Q: A methionine on a helix of the target, a DUF3168 domain-containing protein, lies among the loops of an antibody Fv. What surrounds it?

The target: MTEDDLYPLLASLAGGKVYPYVAPLGSDGQPSIAPPWVIFSIITNVAADVLCGQAESVVSVQVDVYSSAITEARTIRDMALDAVQMLKPESIVKTPGYETDLRYHRATLEFQLTV

The starting Fv: VH: QVQLLESGAVLARPGTSVKISCKASGFSLADHMMHWVKQRPGQGLEWIGGNIPAADKRMYDPKFQGRVTITADTSTSTVFMELSSLRSEDTAVYYCARTDIITLSYWGQGTLVTVSS VL: DIQMTQSPSSLSASVGDRVTITCKASQDIYKWLSWYQQKPEKAPKSLIYYKGILSDGVPSRFSGSGSGTDYTLTISSLQPEDFATYYCLQSNPYSNTFGGGTKVEIK

The two are predicted to dock like this:
């Protein structure tokens, strides 16, 4: 499981403003793009312990949506969850947030995949 | 202000190729997925394909795979669609469009391609 | 590939009528569906996306509903400016498919 496996599923969110790990940054170290945008990350890749190397891996994925409107952030996050349903996500967690420095709402989706 | 300006109408012969441009203003092509949509006279809309700038990838409808190439030049803020091996059924208006969230919210004016023997 | 069946292909209606247009997908599209309006000689205009969310500037007489494979666009009270052709679009990230269109004509 790599970014190339996830990106096509999420790519149309937020008008195509979808990035692995880090949004584009300006010279001031702040995001150089306007909201909304989406960040996705592969957080954990833990192989199950097996004797013959036929281990399944558990991958934790985090999707962060940034927007100036809380309802837009939550809508895009819910669209992200629907976009990944074919992967059969488990342990789904939705977390709200707010970026005081950027003055944007953040809606976070976390889930696990067995690959 | 987001604007998409397409190149002018084209007359082409069967078996040749056409390349249409879509000049974007008001946003960066590096940050937005762009799409191409076909509409034959009196017919419905067909999605042709799009580019995914963050992954440097293109996606195409299987009906067009092998005949269409979508490229972008961020320095001129222009997206291109090239369609080869033209047939009479390729006579259509071709739109470029930009996604907002998941909707095609911004559209070019359309480019008429006429293929005549 | 996901096939989209849009019905009816055309209809005639009067101002004030309630109009219903349907799209049926060949498989679950998880509410990743949008609706467009197109007038003659013009590019399409976005109306509705995901779970029936109205695009900016779209009047509240337009509504969208549905889930799974079955989706509906409703115009609660047809206005003169609503005579146009309507299209659904499923936006599965691997492919995009338009419905065949529904032409709404004045009776």
């Amino acid at each position: 499981m790599t970014e190339d496996d996830l990106y096509p599923l999420l790519a149309s969110l937020a008008g195509g403003k979808v990035y692995p790990y880090v949004a584009p940054l300006g010279s001031d170290g702040q995001p150089s793009i306007a909201p909304p945008w989406v960040i996705f990350s592969i957080i954990t890749n833990v192989a199950a312990d097996v004797l013959c190397g036929q281990a399944e891996s558990v991958v934790s994925v985090q999707v962060d949506v940034y927007s100036s409107a809380i309802t837009e952030a939550r809508t895009i996050r819910d669209m992200a969850l629907d976009a990944v349903q074919m992967l059969k996500p488990e342990s789904i967690v939705k977390t709200p947030g707010y970026e005081t420095d950027l003055r944007y709402h953040r809606a976070t989706l976390e889930f696990q995949l067995t690959v | 202000q987001v604007q998409l300006l397409e190149s002018g109408a084209v007359l082409a012969r069967p078996g040749t190729s056409v390349k249409i441009s879509c000049k974007a203003s008001g946003f960066s092509l590096a940050d937005h997925m762009m799409h191409w949509v076909k509409q034959r006279p009196g017919q419905g809309l067909e999605w042709i394909g799009g580019n995914i700038p963050a992954a440097d990838k293109r996606m195409y409808d299987p009906k067009f795979q092998g005949r269409v190439t979508i490229t972008a030049d961020t320095s001129t803020s222009t997206v291109f669609m090239e369609l080869s091996s033209l047939r009479s059924e390729d006579t259509a208006v071709y739109y470029c469009a930009r996604t907002d969230i998941i909707t095609l919210s911004y559209w070019g004016q359309g480019t008429l391609v006429t293929v005549s023997s | 590939d996901i096939q989209m069946t849009q019905s009816p292909s055309s209809l005639s209606a009067s101002v004030g009528d309630r109009v219903t247009i349907t799209c049926k997908a060949s498989q679950d599209i998880y509410k990743w569906l949008s609706w467009y309006q197109q007038k003659p000689e013009k590019a399409p205009k976005s109306l509705i996306y995901y779970k029936g969310i109205l695009s900016d500037g779209v009047p509240s007489r337009f509504s969208g509903s549905g889930s799974g494979t079955d989706y509906t666009l409703t115009i609660s009270s047809l206005q003169p400016e609503d005579f146009a052709t309507y299209y659904c679009l499923q936006s599965n990230p691997y492919s995009n498919t338009f419905g065949g269109g529904t032409k709404v004509e004045i009776k």

A: That is Met79, which meets CDR-H3, CDR-L1 and CDR-L2. The site continues along its helix and across a stretch near the target's N-terminus. All structures and effects on binding here are computed, not measured. Binder residues carry VH or VL, the rest are the target's, and numbering is sequential along each chain, with no antibody scheme. Each step is compared with the reference, the best design so far.

Q: VL Tyr30, in CDR-L1, rests against Asp82 and Gln85. Would VL Y30R be worth keeping?

A: No, predicted binding declines sharply. No reliable pose emerges, so the arginine's contacts are unknown. A positive charge near Asp82 looks attractive, but a flexible side chain may be a poor replacement for the ring's flat surface.

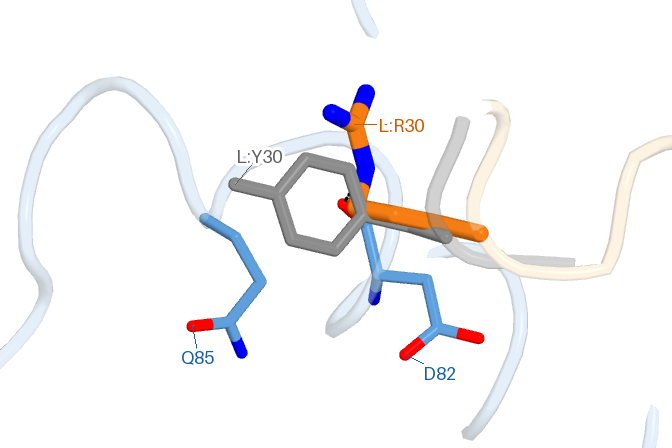
VL Y30R is shown with the old side chain in gray, the new one in orange, and target Asp82 and Gln85 in blue. These views use one predicted model apiece and draw its polar contacts as dashes; the text counts only contacts that most of the models share.

Q: VH His32, in CDR-H1, only grazes Gly15 and Lys17. With VH H32Y, does the binder hold on any differently?

A: Yes, it is predicted to hold on better, and this becomes the reference. The tyrosine lies against Lys17 and hydrogen-bonds to it. Its longer reach probably closes a gap to this target loop.

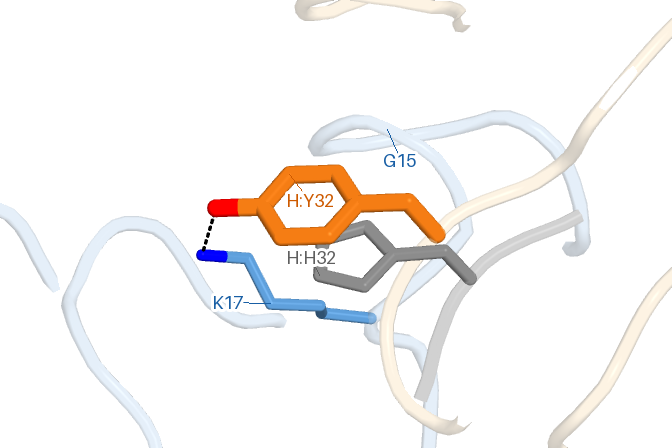
VH H32Y appears beside target Gly15 and Lys17.

Q: VH Ile102, in CDR-H3, touches Met79. VL Tyr50, in CDR-L2, contacts Thr75, Asp78, Met79 and Asp82, hydrogen-bonding to Asp82 and the backbone of Asp78 and Met79. Would VH I102T with VL Y50Q make binding worse or better?

A: Far worse in the prediction, with no dependable placement on the target. Both substitutions remove nonpolar surface from around Met79, a plausible cause, but their effects cannot be separated here.

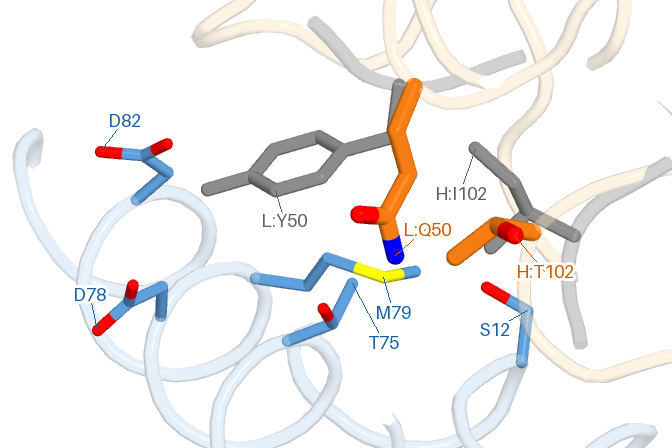
VL Y50Q and VH I102T are laid onto the reference pose, with target Ser12, Thr75, Asp78, Met79 and Asp82.

Q: What is your verdict on VL Y50A alone, removing that ring and hydroxyl from the Met79 helix: help, hindrance or neither?

A: A large predicted hindrance, leaving the complex uncertain. Losing this tyrosine is enough by itself, presumably because alanine can neither cover the helix nor supply those hydrogen bonds.

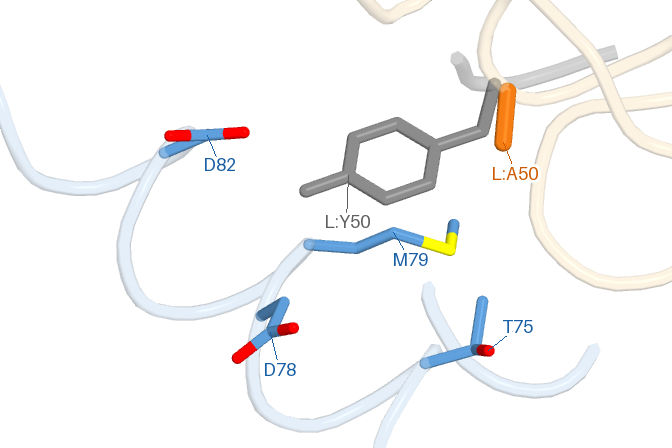
VL Y50A is laid onto the reference pose, with target Thr75, Asp78, Met79 and Asp82.

Q: VL Ile53, also in CDR-L2, shares Thr75 with VL Tyr50. How would you classify VL Y50M with VL I53Q: enhancing, neutral or detrimental?

A: Strongly detrimental to computed affinity, and no convincing pose results. Methionine is hydrophobic but lacks the ring and hydroxyl, which may matter, though the polar glutamine could also contribute.

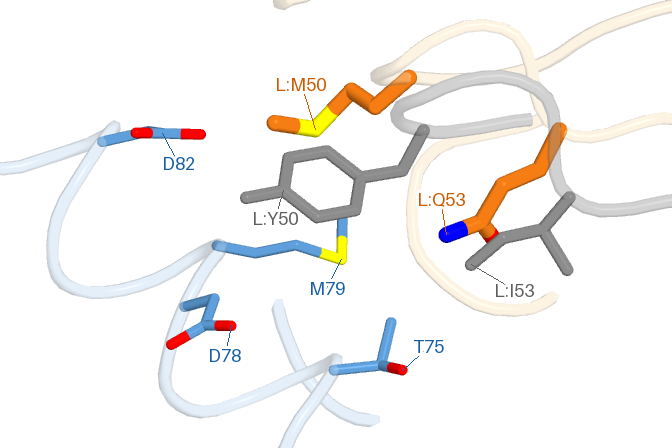
VL Y50M and VL I53Q appear with target Thr75, Asp78, Met79 and Asp82.

Q: VH Asp31, in CDR-H1, leans on Lys17. Is VH D31A worth adopting?

A: Not especially; predicted binding barely changes, so the aspartate stays. Alanine still touches Lys17, suggesting that the negative charge adds little despite the neighboring lysine.

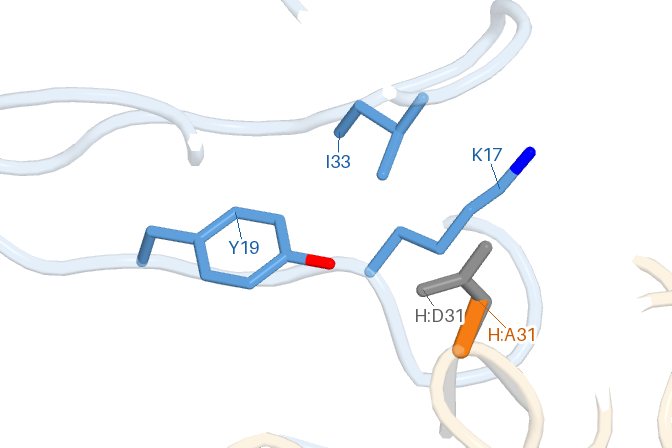
VH D31A is shown with target Lys17, Tyr19 and Ile33.

Q: VH Thr99, in CDR-H3, sits against Gly15. If we swap in VH T99I along with VL Y50S, replacing the tyrosine on the Met79 helix, does the hold change?

A: Yes, the modelled hold is far weaker, with no trustworthy pose. Serine has a hydroxyl but is probably too short to put it where tyrosine does. The isoleucine's own effect is unknown.

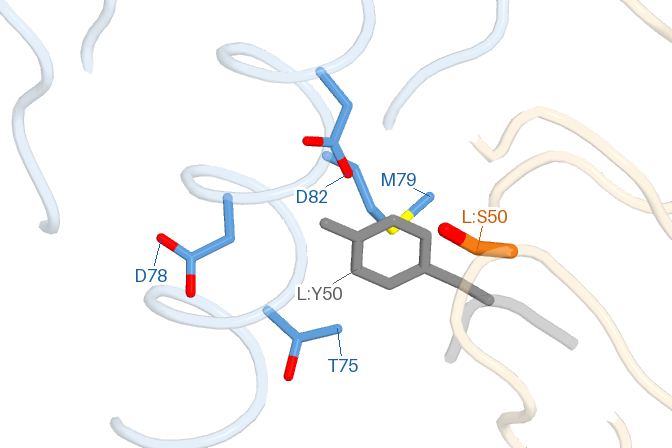
VL Y50S appears with target Thr75, Asp78, Met79 and Asp82.

Q: VH Ala55, in CDR-H2, touches Tyr7, while VH Ile102 touches Met79. Hypothetically, would VH A55Y with VH I102T bind worse or better?

A: Worse, as computed. The new tyrosine contacts Tyr7 and Asp4, hydrogen-bonding to the latter, and VH Ala54 trades Tyr19 for Tyr7. The threonine only brushes Ser12 and Met79. Looser packing on Met79 may outweigh the new hydrogen bond, but neither substitution is seen alone.

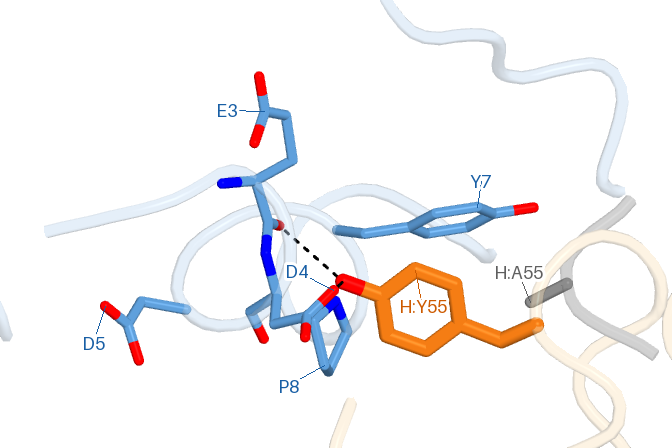
VH A55Y is shown with target Glu3, Asp4, Asp5, Tyr7 and Pro8.

Q: VH Tyr32 hydrogen-bonds to Lys17, and VL Tyr50 to the Met79 helix. Is VH Y32R with VL Y50H a help or a hindrance?

A: A severe hindrance to predicted binding, without a credible pose. Histidine's smaller ring may not span the same contacts, and arginine could be repelled by Lys17. Either or both may be responsible.

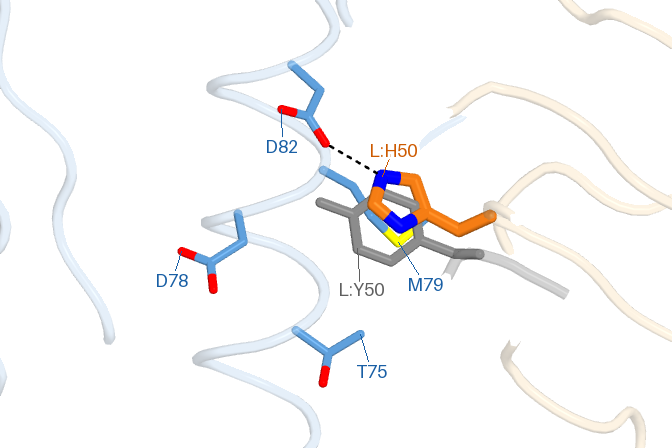
VL Y50H appears with target Thr75, Asp78, Met79 and Asp82.

Q: VH Lys57, in CDR-H2, has no consistent contact with the target. Is VH K57Y enhancing, neutral or detrimental?

A: Enhancing, by prediction, and it joins VH H32Y in the reference. The tyrosine settles against Tyr7, Pro8 and Ala11, a largely nonpolar helical patch that probably suits a ring better than a charged chain. Nearby contacts shift too: VH Met33 moves from Gly16 to Ala11, VH Ile52 picks up Gly16, and VL Tyr94 reaches Met86. VH Ala54 leaves Tyr19, and VL Tyr50 loses its packing against Asp82.

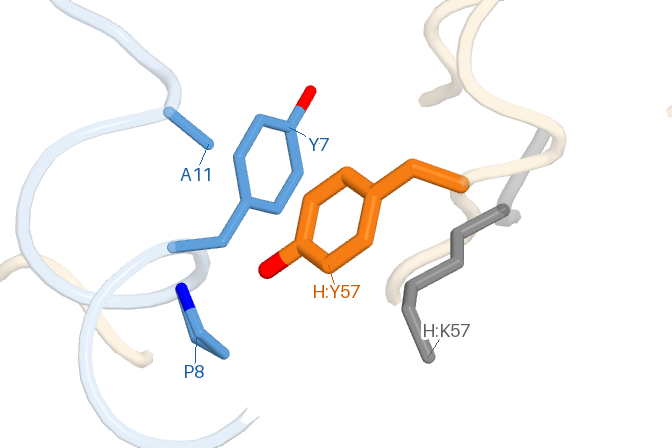
VH K57Y is shown with target Tyr7, Pro8 and Ala11.

Q: VH Ile52, in CDR-H2, covers Ala11 and Gly16. VL Tyr94, in CDR-L3, covers Pro8, Leu9 and Met86. Would VH I52D with VL Y94F be worth keeping?

A: No, expected binding falls steeply. The aspartate hydrogen-bonds to Tyr7 but gives up the isoleucine's packing, while VH Met33 loses Ser12 and VH Ile101 loses Glu72. Phenylalanine keeps the tyrosine's partners, so the likelier cause is a charge placed against nonpolar surface, though the pair cannot prove it.

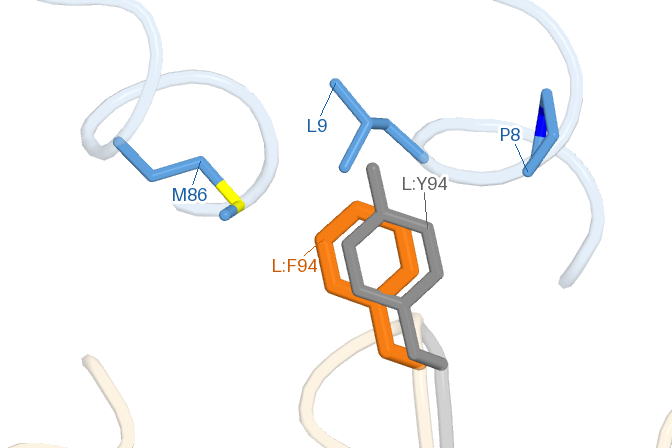
VL Y94F appears with target Pro8, Leu9 and Met86.

Q: VL Trp32, in CDR-L1, contacts Leu13, Met79 and Ala83 and hydrogen-bonds to the Met79 backbone. VH Ala55 touches Tyr7. Does the binder hold differently with VH A55M and VL W32F?

A: Yes, its predicted hold improves, and both enter the reference. The methionine spans Tyr7 and Tyr19. The phenylalanine meets Met79, Asp82 and Ala83, without the hydrogen bond. VL Lys31 gains a salt bridge to Asp82, VH Ile101 reaches Ile76, VL Tyr50 shifts its packing from Asp78 to Asp82, and VL Tyr30 leaves Asp82. The smaller ring may let the loops settle better, or the methionine's reach may help; neither can take sole credit.

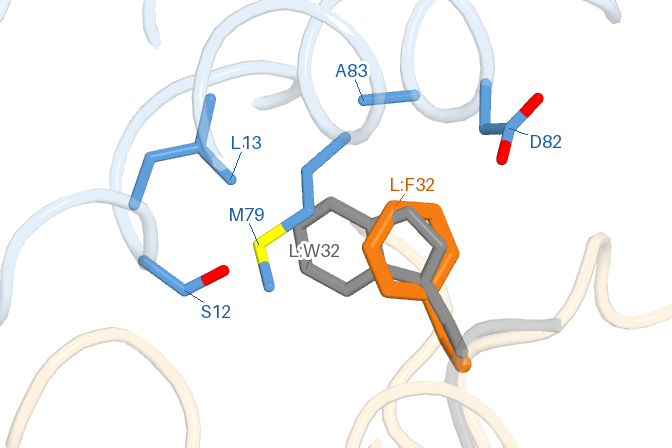
VL W32F is shown with target Ser12, Leu13, Met79, Asp82 and Ala83.

Q: VL Tyr94 still lies over Pro8, Leu9 and Met86. Would VL Y94N make binding worse or better?

A: Neither, in the prediction, so the reference stands. Asparagine retains only Pro8, and the contacts don't explain why that costs so little. This tolerance does add to the suspicion of VH I52D in the earlier pair.

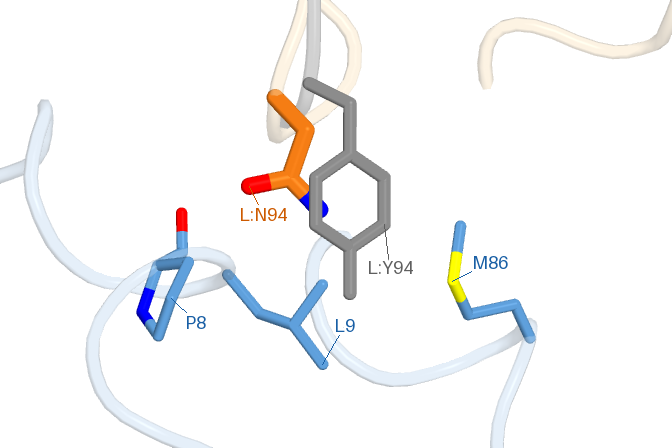
VL Y94N appears with target Pro8, Leu9 and Met86.

Q: VL Tyr50 now rests on Thr75, Met79 and Asp82, hydrogen-bonding to Asp82 and the Asp78 backbone. How would you classify VL Y50D?

A: Highly detrimental to modelled affinity, with no well-defined complex. The ring is gone, and a negative charge near Asp78 and Asp82 probably adds repulsion.

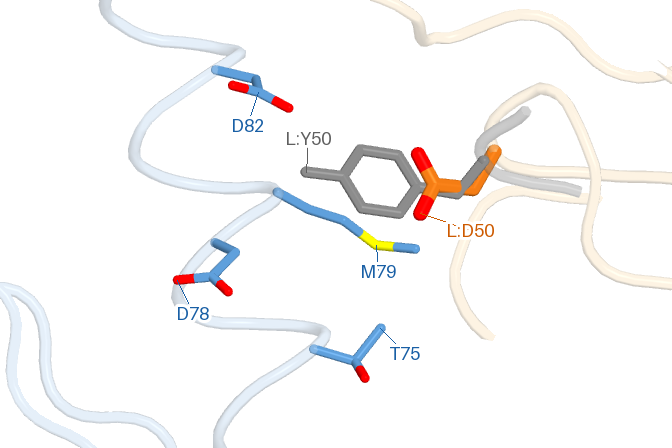
VL Y50D is shown with target Thr75, Asp78, Met79 and Asp82.

Q: VH Ile102 remains against Met79. What is your verdict on VH I102V?

A: Neither help nor hindrance to predicted binding, so isoleucine stays. Valine keeps Met79 and also touches Leu13, while VL Tyr30 regains Asp82. A slightly smaller nonpolar side chain apparently serves as well.

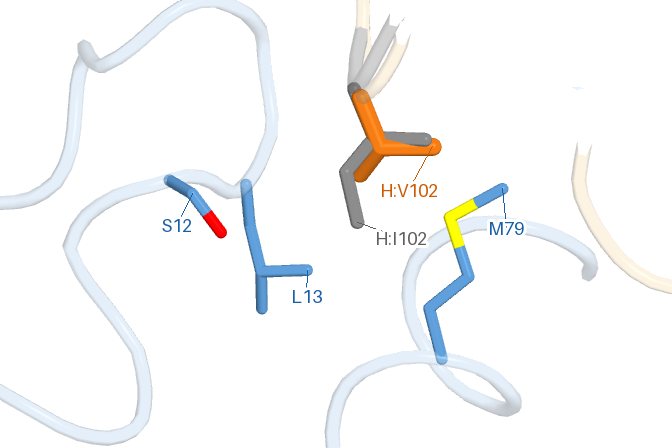
VH I102V appears with target Ser12, Leu13 and Met79.

Q: Which design comes out best overall?

A: The one carrying VH H32Y, VH A55M, VH K57Y and VL W32F. It is predicted to bind far better than the start, with a confidently modelled interface.

Its sequence: VH: QVQLLESGAVLARPGTSVKISCKASGFSLADYMMHWVKQRPGQGLEWIGGNIPAMDYRMYDPKFQGRVTITADTSTSTVFMELSSLRSEDTAVYYCARTDIITLSYWGQGTLVTVSS VL: DIQMTQSPSSLSASVGDRVTITCKASQDIYKFLSWYQQKPEKAPKSLIYYKGILSDGVPSRFSGSGSGTDYTLTISSLQPEDFATYYCLQSNPYSNTFGGGTKVEIK

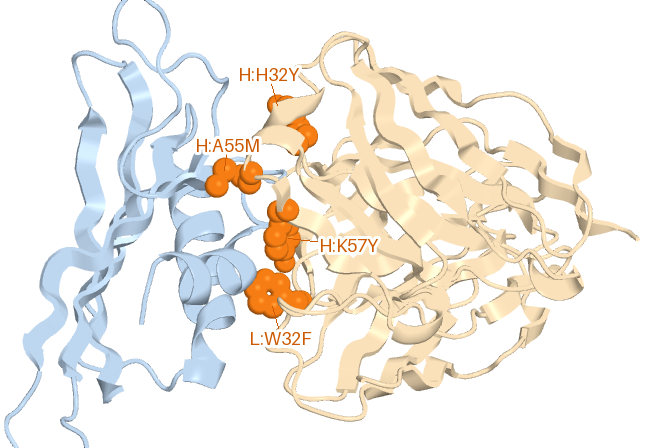
The whole final complex shows the target in pale blue, the binder in pale orange, and side chains that differ from the start as orange spheres.

Q: What does this target want from a binder?

A: Along the Met79 helix, the predictions favor aromatic and nonpolar cover. VL Tyr50, combining a ring with hydrogen bonds, is the clearest case: every variant replacing it fares far worse. They also favor tyrosine over arginine at VL position 30, and accept isoleucine or valine at VH position 102. VH Ile101, never varied, links that helix to the backbone of Ala14 and Gly15.

Toward the target's N-terminus, they favor VH Tyr32 reaching Lys17 and VH Tyr57 covering Tyr7, Pro8 and Ala11, probably with a nonpolar side chain at VH position 52. VH Met55 and VL Phe32 are favored as a pair, while VH position 31 and VL position 94 appear tolerant. The predictions argue against trading the key rings for small or charged side chains, even where an opposite charge lies nearby, and against giving up nonpolar packing for a new hydrogen bond.